A phenylalanine on a β-strand of the target, an amino acid-binding ACT domain protein from Thermodesulfobium, lay between the two helices of a 64-residue minibinder. Around it were a largely nonpolar helix face, a charged aspartate and, farther along, a patch of leucines. All structures and binding outcomes described here were computational predictions, and none was measured by experiment.

Target sequence: MKVRQLAIFMENRAGRLAELTEVLAKGKIDIRGFSVADTAEYGIFRVLVDDPAKAKEMLKNEGFTVKETDVICVDVPDIPGGLHKTLKILADEGINVEYLYSGVGGFVVFDLSDTEKGIKVLQDNNIGILSHSDIVARKINN

Starting binder: SLEGMSLGELAEIFISLLPLRRRIMRALEKAGFSEEERLRVESRFQQILLRILRRMMEVAEEEQ

Backbone model:
Amino acid sequence: MKVRQLAIFMENRAGRLAELTEVLAKGKIDIRGFSVADTAEYGIFRVLVDDPAKAKEMLKNEGFTVKETDVICVDVPDIPGGLHKTLKILADEGINVEYLYSGVGGFVVFDLSDTEKGIKVLQDNNIGILSHSDIVARKINN
Amino acid sequence: SLEGMSLGELAEIFISLLPLRRRIMRALEKAGFSEEERLRVESRFQQILLRILRRMMEVAEEEQ
């Protein structure tokens, strides 16, 4: 139920970004979700891809700093208060959300302080969690 | 349209949107928008950025 995210640490410059995309294109890597946590000079480019092991190897071989993070992809109800309800369920169990961002196709990506407990708690509350294969299947809709 | 743009032009557009996104997201937070409302706005930015990124990858592949 955990999905492997890559976090790419780089300067947020056009030249560096072009190099990143050249590597991913050469590897035919497919992006299923991403977020940028940036400052004025630097960014953490978080990506969900079809083949994280291949992408990581290629990026590292080209000199990028890459970290793997296990995240969960949550099918948050698309209703008013759905995200709030999800966050409250986690908070009531003492689980911190380190960050979250929307995935392509409407799911929400969560990095949790206690991932295994978070999975159980959300499932017990009938909140769906998407697998890696689910994420790969959603590419066509974006 | 992104068609006809070079890899470098697309990258410059992508990077130029980051400060705009930061400013807008900060403004929404200061105005008291809910987490859900802010996520929806950020999601639209991410969709635009991803479209540019995907186009960049297409252009890079064409040049190989």
């Amino acid at each position: 139920m955990k999905v492997r995210q890559l976090a790419i640490f780089m300067e947020n410059r056009a030249g560096r970004l072009a190099e990143l995309t050249e590597v991913l294109a050469k590897g035919k890597i497919d992006i299923r979700g991403f977020s940028v946590a940036d400052t004025a000079e630097y960014g953490i480019f978080r990506v969900l891809v079809d083949d994280p092991a291949k992408a990581k190897e290629m990026l590292k071989n080209e000199g990028f700093t890459v970290k793997e993070t296990d995240v969960i992809c949550v099918d948050v109800p698309d209703i008013p208060g759905g995200l709030h309800k999800t966050l409250k369920i986690l908070a009531d169990e003492g689980i911190n959300v380190e960050y979250l961002y929307s995935g392509v196709g409407g799911f929400v990506v969560f990095d949790l302080s206690d991932t295994e407990k978070g999975i159980k708690v959300l499932q017990d509350n009938n909140i769906g969690i998407l697998s890696h294969s689910d994420i790969v299947a959603r590419k066509i809709n974006n | 349209s992104l068609e006809g743009m070079s890899l470098g032009e697309l990258a410059e557009i992508f990077i130029s949107l980051l400060p705009l996104r930061r400013r807008i997201m900060r403004a929404l937070e200061k105005a008291g928008f809910s987490e859900e409302e802010r996520l929806r706005v950020e999601s639209r930015f991410q969709q635009i950025l991803l479209r540019i990124l995907r186009r960049m990858m297409e252009v890079a592949e064409e040049e190989q």

Every edit was made in the binder, and each mutant was built on and compared with the current lead, initially the starting design.

The first mutant combined Ile15 to Ala, Leu49 to Ile, Ala60 to Asn and Glu61 to Lys. Ile15 had rested against the target's Asn12, Arg13, Ala14 and Leu17, Leu49 against its Phe34 and Ala60 against its Glu22, while Glu61 formed a salt bridge with its Lys28. The mutant ranked far lower and could not be placed reliably. Lost nonpolar bulk at position 15 or repulsion from Lys28 may have contributed.

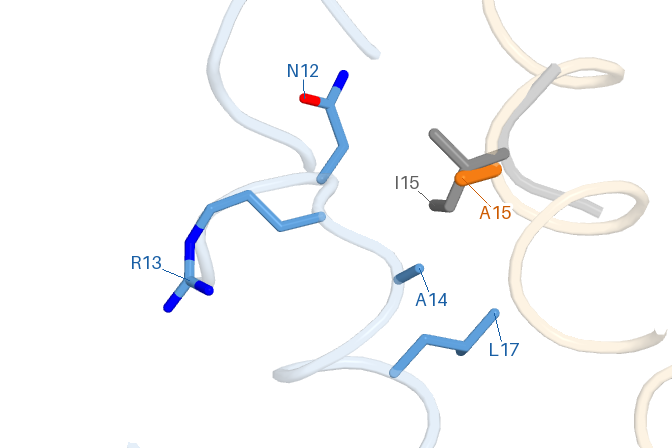
Ile15 to Ala, overlaid on the earlier pose beside target Asn12, Arg13, Ala14 and Leu17, with the old side chain gray, the new one orange and target residues blue. Here and below, any dashes link polar atoms that lie close in one sampled model; only those that persist from model to model count as bonds in the text.

Arg21 to Pro, Glu35 to Ala, Arg40 to Glu and Leu50 to Ile came next. Arg21 had bonded to the target's Val36 backbone and paired with its Asp38, and Leu50 had touched its Ile31 and Phe34; Glu35 and Arg40 made little or no contact. The calculation strongly disfavored the set. Ile50 kept the old contacts, but Pro21 made none, and the binder's Leu18 and Arg22 also lost interactions. Proline plausibly distorted the first helix, although it was not tested alone.

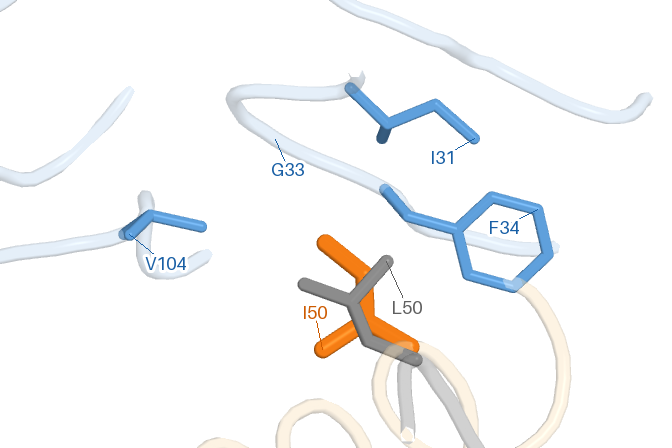
Leu50 to Ile with target Ile31, Gly33, Phe34 and Val104.

Met56 to Ile altered a second-helix residue lying against the target's Leu17 and Thr21. This mutant was expected to be a weaker binder. Ile56 touched only Thr21, suggesting that a shorter, β-branched side chain could not match methionine's reach toward Leu17.

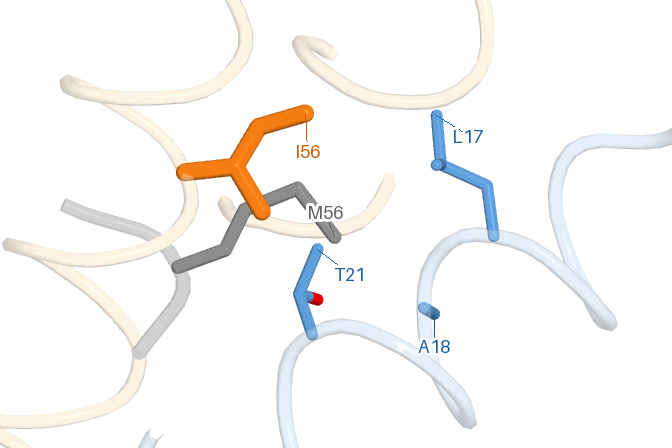
Met56 to Ile with target Leu17, Ala18 and Thr21.

Phe14 to His was made with Leu39 to Val, Leu49 to Phe and Ala60 to Gly. Phe14 had sat among the target's Leu17, Phe34, Val36 and Phe45, and Leu39 against its Leu83 and Leu100; Leu49 and Ala60 met its Phe34 and Glu22. The combination was computed to be highly unfavorable, and no dependable binding mode emerged. A polar histidine probably suited that hydrophobic pocket poorly, though the other edits could also have hurt.

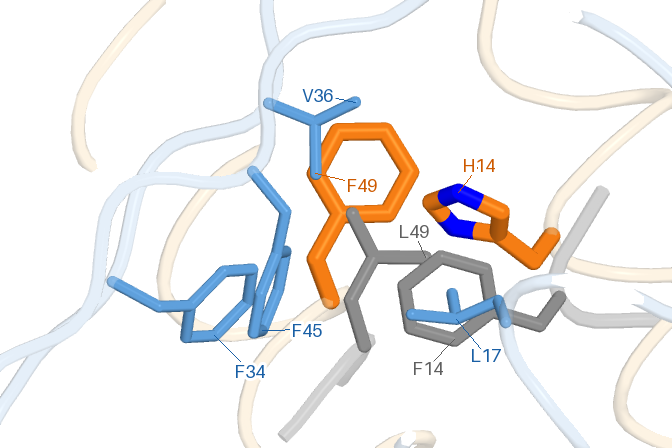
Phe14 to His and Leu49 to Phe with target Leu17, Phe34, Val36 and Phe45.

Arg22 to Glu reversed the charge of a residue that had formed a salt bridge with the target's Asp38 and a hydrogen bond to its Thr39 backbone. The mutant ranked worse. Both interactions disappeared, and Glu22 put a negative charge near Asp38, so attraction had probably given way to repulsion.

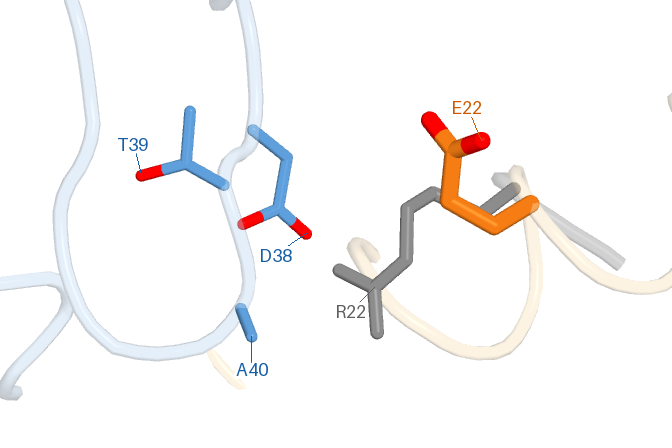
Arg22 to Glu with target Asp38, Thr39 and Ala40.

Gln46 to Asn shortened a side chain resting on the target's Ser35. The ranking was essentially unchanged. Asn46 kept the contact and added a hydrogen bond to Ser35, so either amide seemed to fit this polar spot. The edit was not retained.

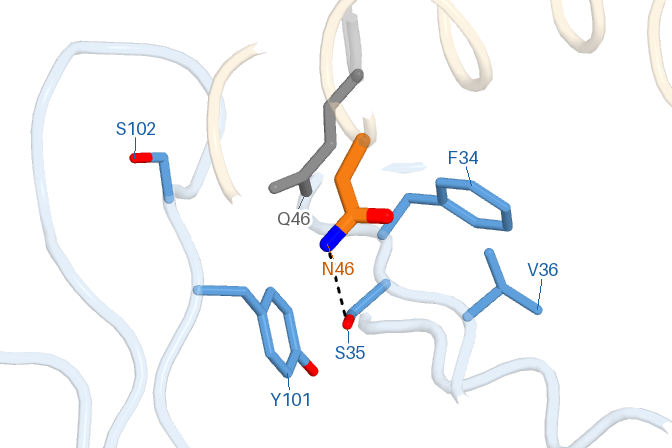
Gln46 to Asn with target Phe34, Ser35, Val36, Tyr101 and Ser102.

Leu50 to Tyr placed a ring where leucine had touched the target's Ile31 and Phe34. The calculation favored neither version, and leucine stayed. Tyr50 reached the target's Val104 and bonded to its Ile31 backbone, but the binder's Arg54 lost its own bond to that backbone. Gains and losses may have canceled.

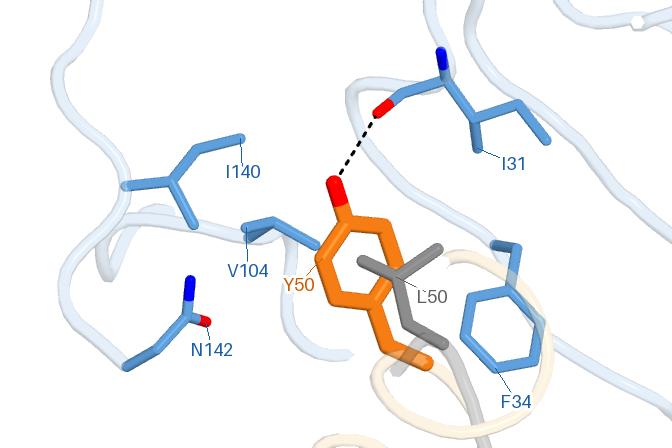
Leu50 to Tyr with target Ile31, Phe34, Val104, Ile140 and Asn142.

Ile15 to Leu moved the branch point of the side chain facing the target's Asn12, Arg13, Ala14 and Leu17. This mutant ranked level with the current lead and did not replace it. Leu15 met the same residues, suggesting that the exact shape mattered little here.

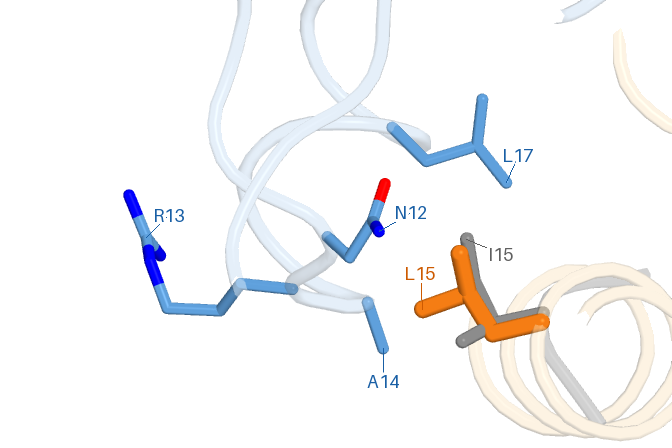
Ile15 to Leu with target Asn12, Arg13, Ala14 and Leu17.

Ile15 to Met was then joined by Arg21 to Lys, Gln46 to Asp and Arg54 to Gln. The old residues had engaged, respectively, the target's surface around Ala14, its Val36 and Asp38, its Ser35 and its Ile31 backbone. Predicted binding remained about the same. Met15 preserved the isoleucine's contacts and Asp46 bonded to Ser35, while Lys21 lost the salt bridge and Gln54 the backbone bond. Those interactions were either dispensable or compensated, and the starting design remained the current lead.

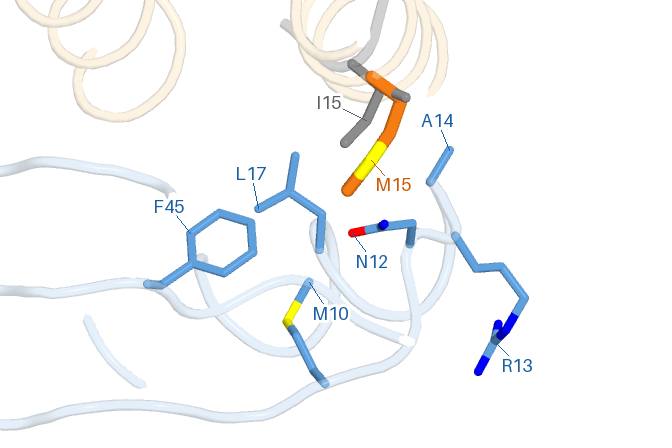
Ile15 to Met with target Met10, Asn12, Arg13, Ala14, Leu17 and Phe45.

Another mutant carried Leu18 to Ile, Arg22 to Lys, Leu53 to Tyr and Glu61 to Leu. Leu18 and Arg22 had both met the target's Asp38, Leu53 its Thr21 and Ile31, and Glu61 its Lys28. It was expected to be a much weaker binder, and its position on the target was unresolved. Tyrosine may have been too bulky between Thr21 and Ile31, but the edits could not be separated.

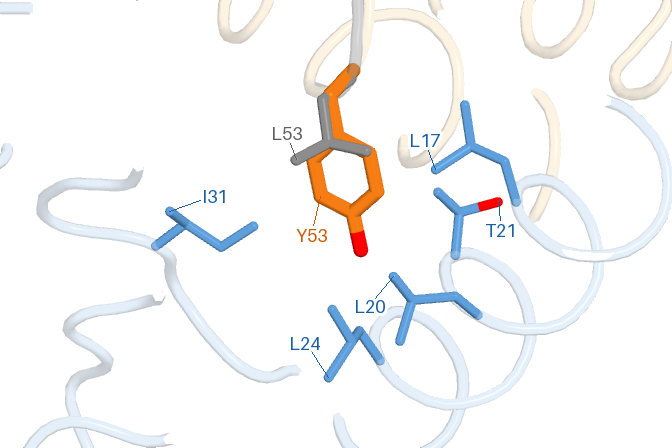
Leu53 to Tyr, overlaid on the earlier pose, with target Leu17, Leu20, Thr21, Leu24 and Ile31.

Ala11 to Ser, Leu18 to Ile, Arg22 to Gln and Glu35 to Asp followed. Ala11 had touched the target's Ala14, Leu18 and Arg22 its Asp38, and Glu35 had grazed its Leu83 and Leu87. The result ranked far worse. Ser11 and Ile18 stayed in contact, but neutral Gln22 could not form the salt bridge to Asp38, and the binder's Arg21 lost its bridge too. Leaving that aspartate unpaired was a likely contributor.

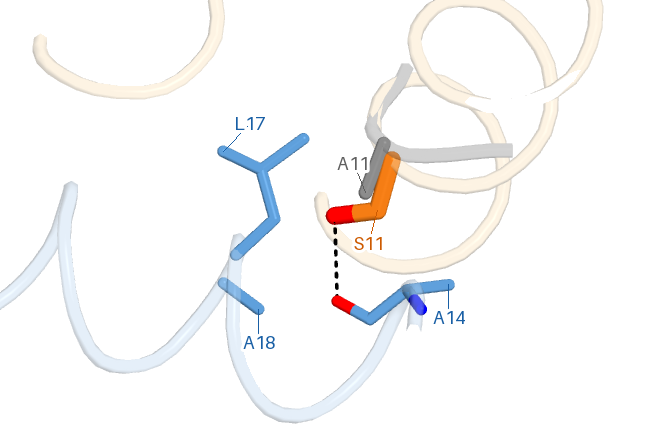
Ala11 to Ser with target Ala14, Leu17 and Ala18.

Toward the binder's C-terminus, Leu53 to Pro was combined with Arg54 to Glu, Ala60 to Arg and Gln64 to Asn. Leu53 had met the target's Thr21 and Ile31, Arg54 its Ile31 backbone and Ala60 its Glu22; Gln64 only brushed its Glu22 and Lys26. These edits were strongly disfavored by the calculation, which gave no trustworthy arrangement of the complex. Proline within the second helix was the most obvious suspect, since it interrupts backbone hydrogen bonding.

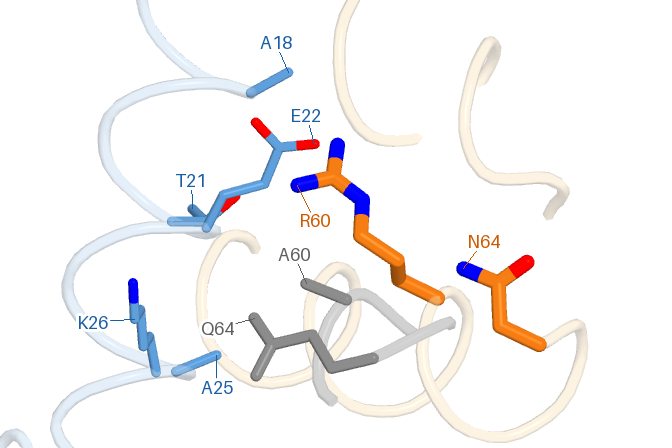
Ala60 to Arg and Gln64 to Asn, overlaid on the earlier pose, with target Ala18, Thr21, Glu22, Ala25 and Lys26.

Glu35 to Asp was also tested alone, shortening an acid at the fringe of the target's Leu83 and Leu87. The ranking hardly moved, and the edit was dropped. Asp35 touched Leu87 without forming a polar bond. This edit was therefore unlikely to explain the earlier loss in the mutant containing Gln22.

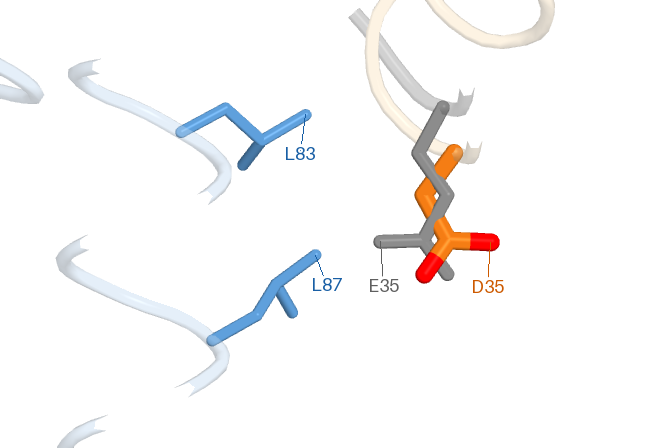
Glu35 to Asp with target Leu83 and Leu87.

Met57 to Val trimmed a side chain that had spanned the target's Thr21, Leu24 and Ala25. The mutant ranked higher and became the current lead. Val57 kept Thr21 and Ala25 but no longer reached Leu24, and the binder's Glu61 lost its salt bridge. At the helix's other end, the binder's Glu36 bonded to target His84 and its Arg40 met target Leu83. The smaller residue may have let the helix settle differently, since local contacts did not explain the gain.

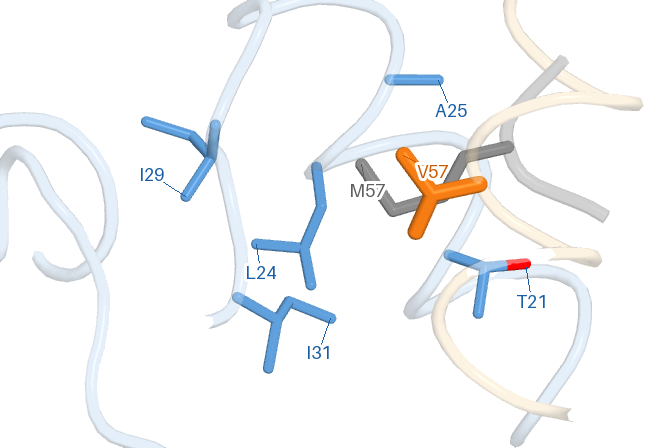
Met57 to Val with target Thr21, Leu24, Ala25, Ile29 and Ile31.

On this background, Phe14 to Met was made with Leu49 to Trp, Val57 to Tyr and Glu61 to Trp. Phe14 had contacted the target's Leu17, Phe34 and Phe45, Leu49 its Phe34, Val57 its Thr21 and Ala25, and Glu61 its Ala25. The set was computed to be very unfavorable. Tyr57 reached Leu24 and bonded to the target's Ile29 backbone, and Trp49 stayed on Phe34, but Met14 retained only Leu17. Lost aromatic packing, crowding by the new rings, or both could have been responsible.

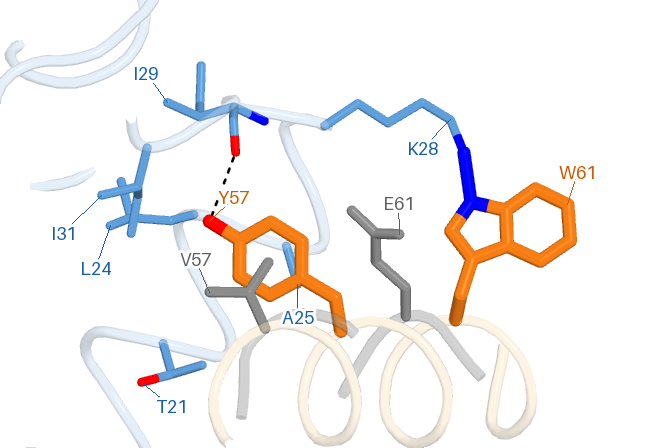
Val57 to Tyr and Glu61 to Trp with target Thr21, Leu24, Ala25, Lys28, Ile29 and Ile31.

Leu18 to Met lengthened a residue lying against the target's Asn12 and Asp38. It ranked on a par with the current lead and was not kept. Met18 additionally reached the target's Val36 and Phe45, but the binder's Arg21 and Gln46 lost hydrogen bonds, perhaps offsetting the extra packing.

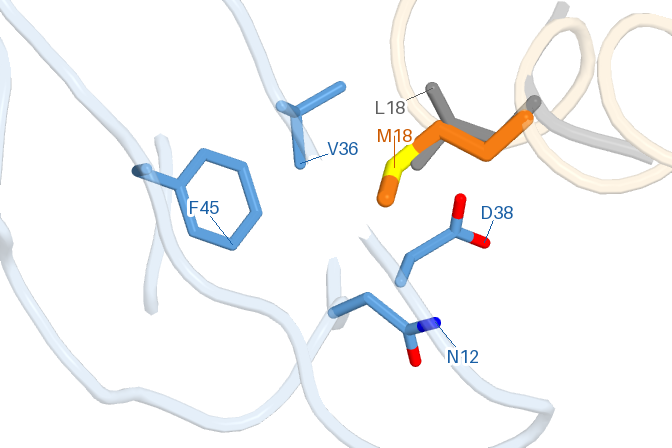
Leu18 to Met with target Asn12, Val36, Asp38 and Phe45.

Arg21 to Lys, Glu37 to Ala, Leu39 to Met and Leu49 to Met were introduced together. Arg21 had engaged the target's Val36 and Asp38, Leu39 its Leu100 and Leu49 its Phe34; Glu37 had no consistent partner. The mutant ranked much lower. The binder shifted, Lys21 lost contact, Met39 moved to the target's Leu83, and the binder's Ile15 and Leu18 left target Asn12. Because Lys21 had been tolerated in another combination, no single cause was evident.

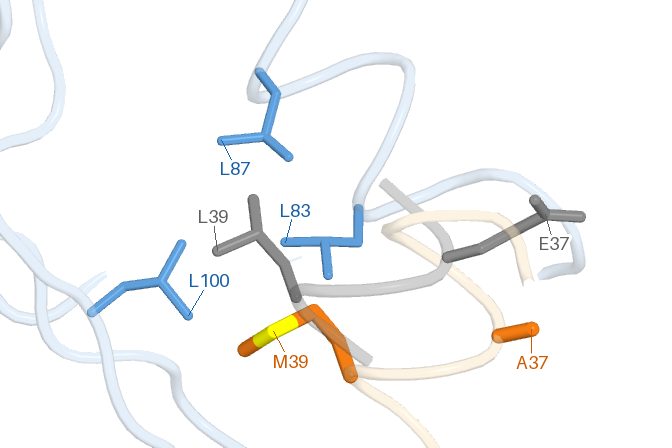
Leu39 to Met and Glu37 to Ala with target Leu83, Leu87 and Leu100.

Leu39 to Met was also combined with Glu29 to Lys, Glu35 to Lys and Ser43 to Asn. Neither glutamate had a lasting target contact, Leu39 touched the target's Leu100, and Ser43 bonded to its Ser102. The calculation favored this mutant, which became the current lead. Lys35 bonded to the target's Asn96 and Val97 backbone, and Met39 lay against its Leu87, Val97 and Leu100. Asn43 met the target's Leu100 and Tyr101 and bonded to both the side chain and backbone of Ser102, while Lys29 remained free. Longer side chains apparently engaged this patch more fully, though no edit could be credited individually.

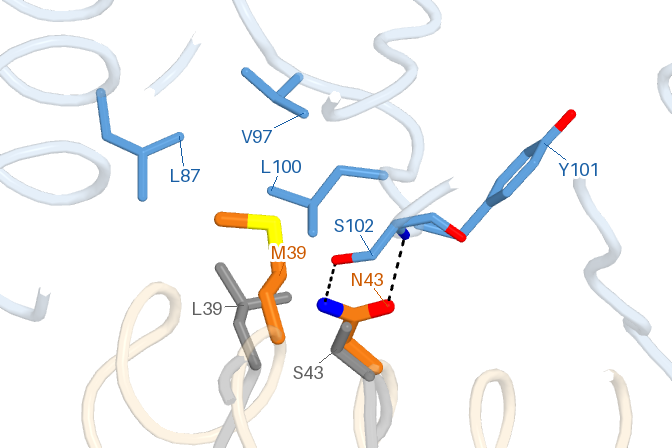
Ser43 to Asn and Leu39 to Met with target Leu87, Val97, Leu100, Tyr101 and Ser102.

That mutant was the best overall, carrying Lys29, Lys35, Met39, Asn43 and Val57. It ranked far better than the starting design, and its interface was predicted with confidence.

Final binder: SLEGMSLGELAEIFISLLPLRRRIMRALKKAGFSKEERMRVENRFQQILLRILRRMVEVAEEEQ

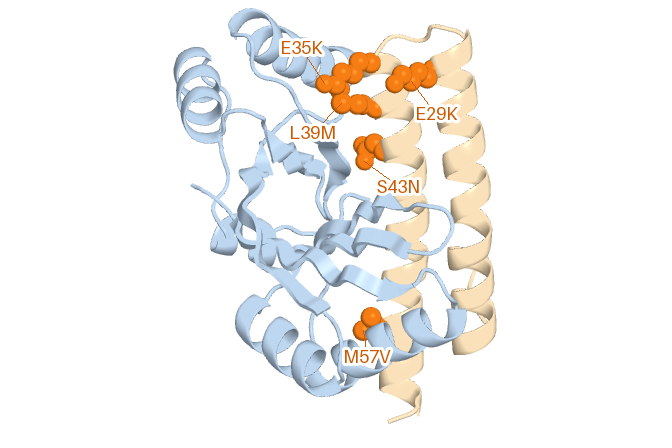
The final complex, with the target pale blue, the binder pale orange and side chains differing from the start as orange spheres.

Overall, the predictions favored a nonpolar center, with binder Phe14, Leu49, Leu50 and Leu53 around target Phe34, although Phe14, Leu49 and Leu53 were changed only in combinations. Against the target helix bearing Leu17, Thr21 and Ala25, they preferred a long methionine at binder position 56 and a compact valine at 57. Arginine at binder position 22 suited target Asp38. Toward the target's Leu87 to Ser102 patch, binder Lys35, Met39 and Asn43 were favored as a group, together with Lys29, supplying nonpolar reach between hydrogen-bonding side chains. Binder positions 15, 18, 46 and 50 accepted some alternatives without predicted gain. The calculation disfavored an acid facing Asp38, as well as combinations that put proline in a helix, removed the Phe14 ring or placed large aromatics at positions 53 or 57.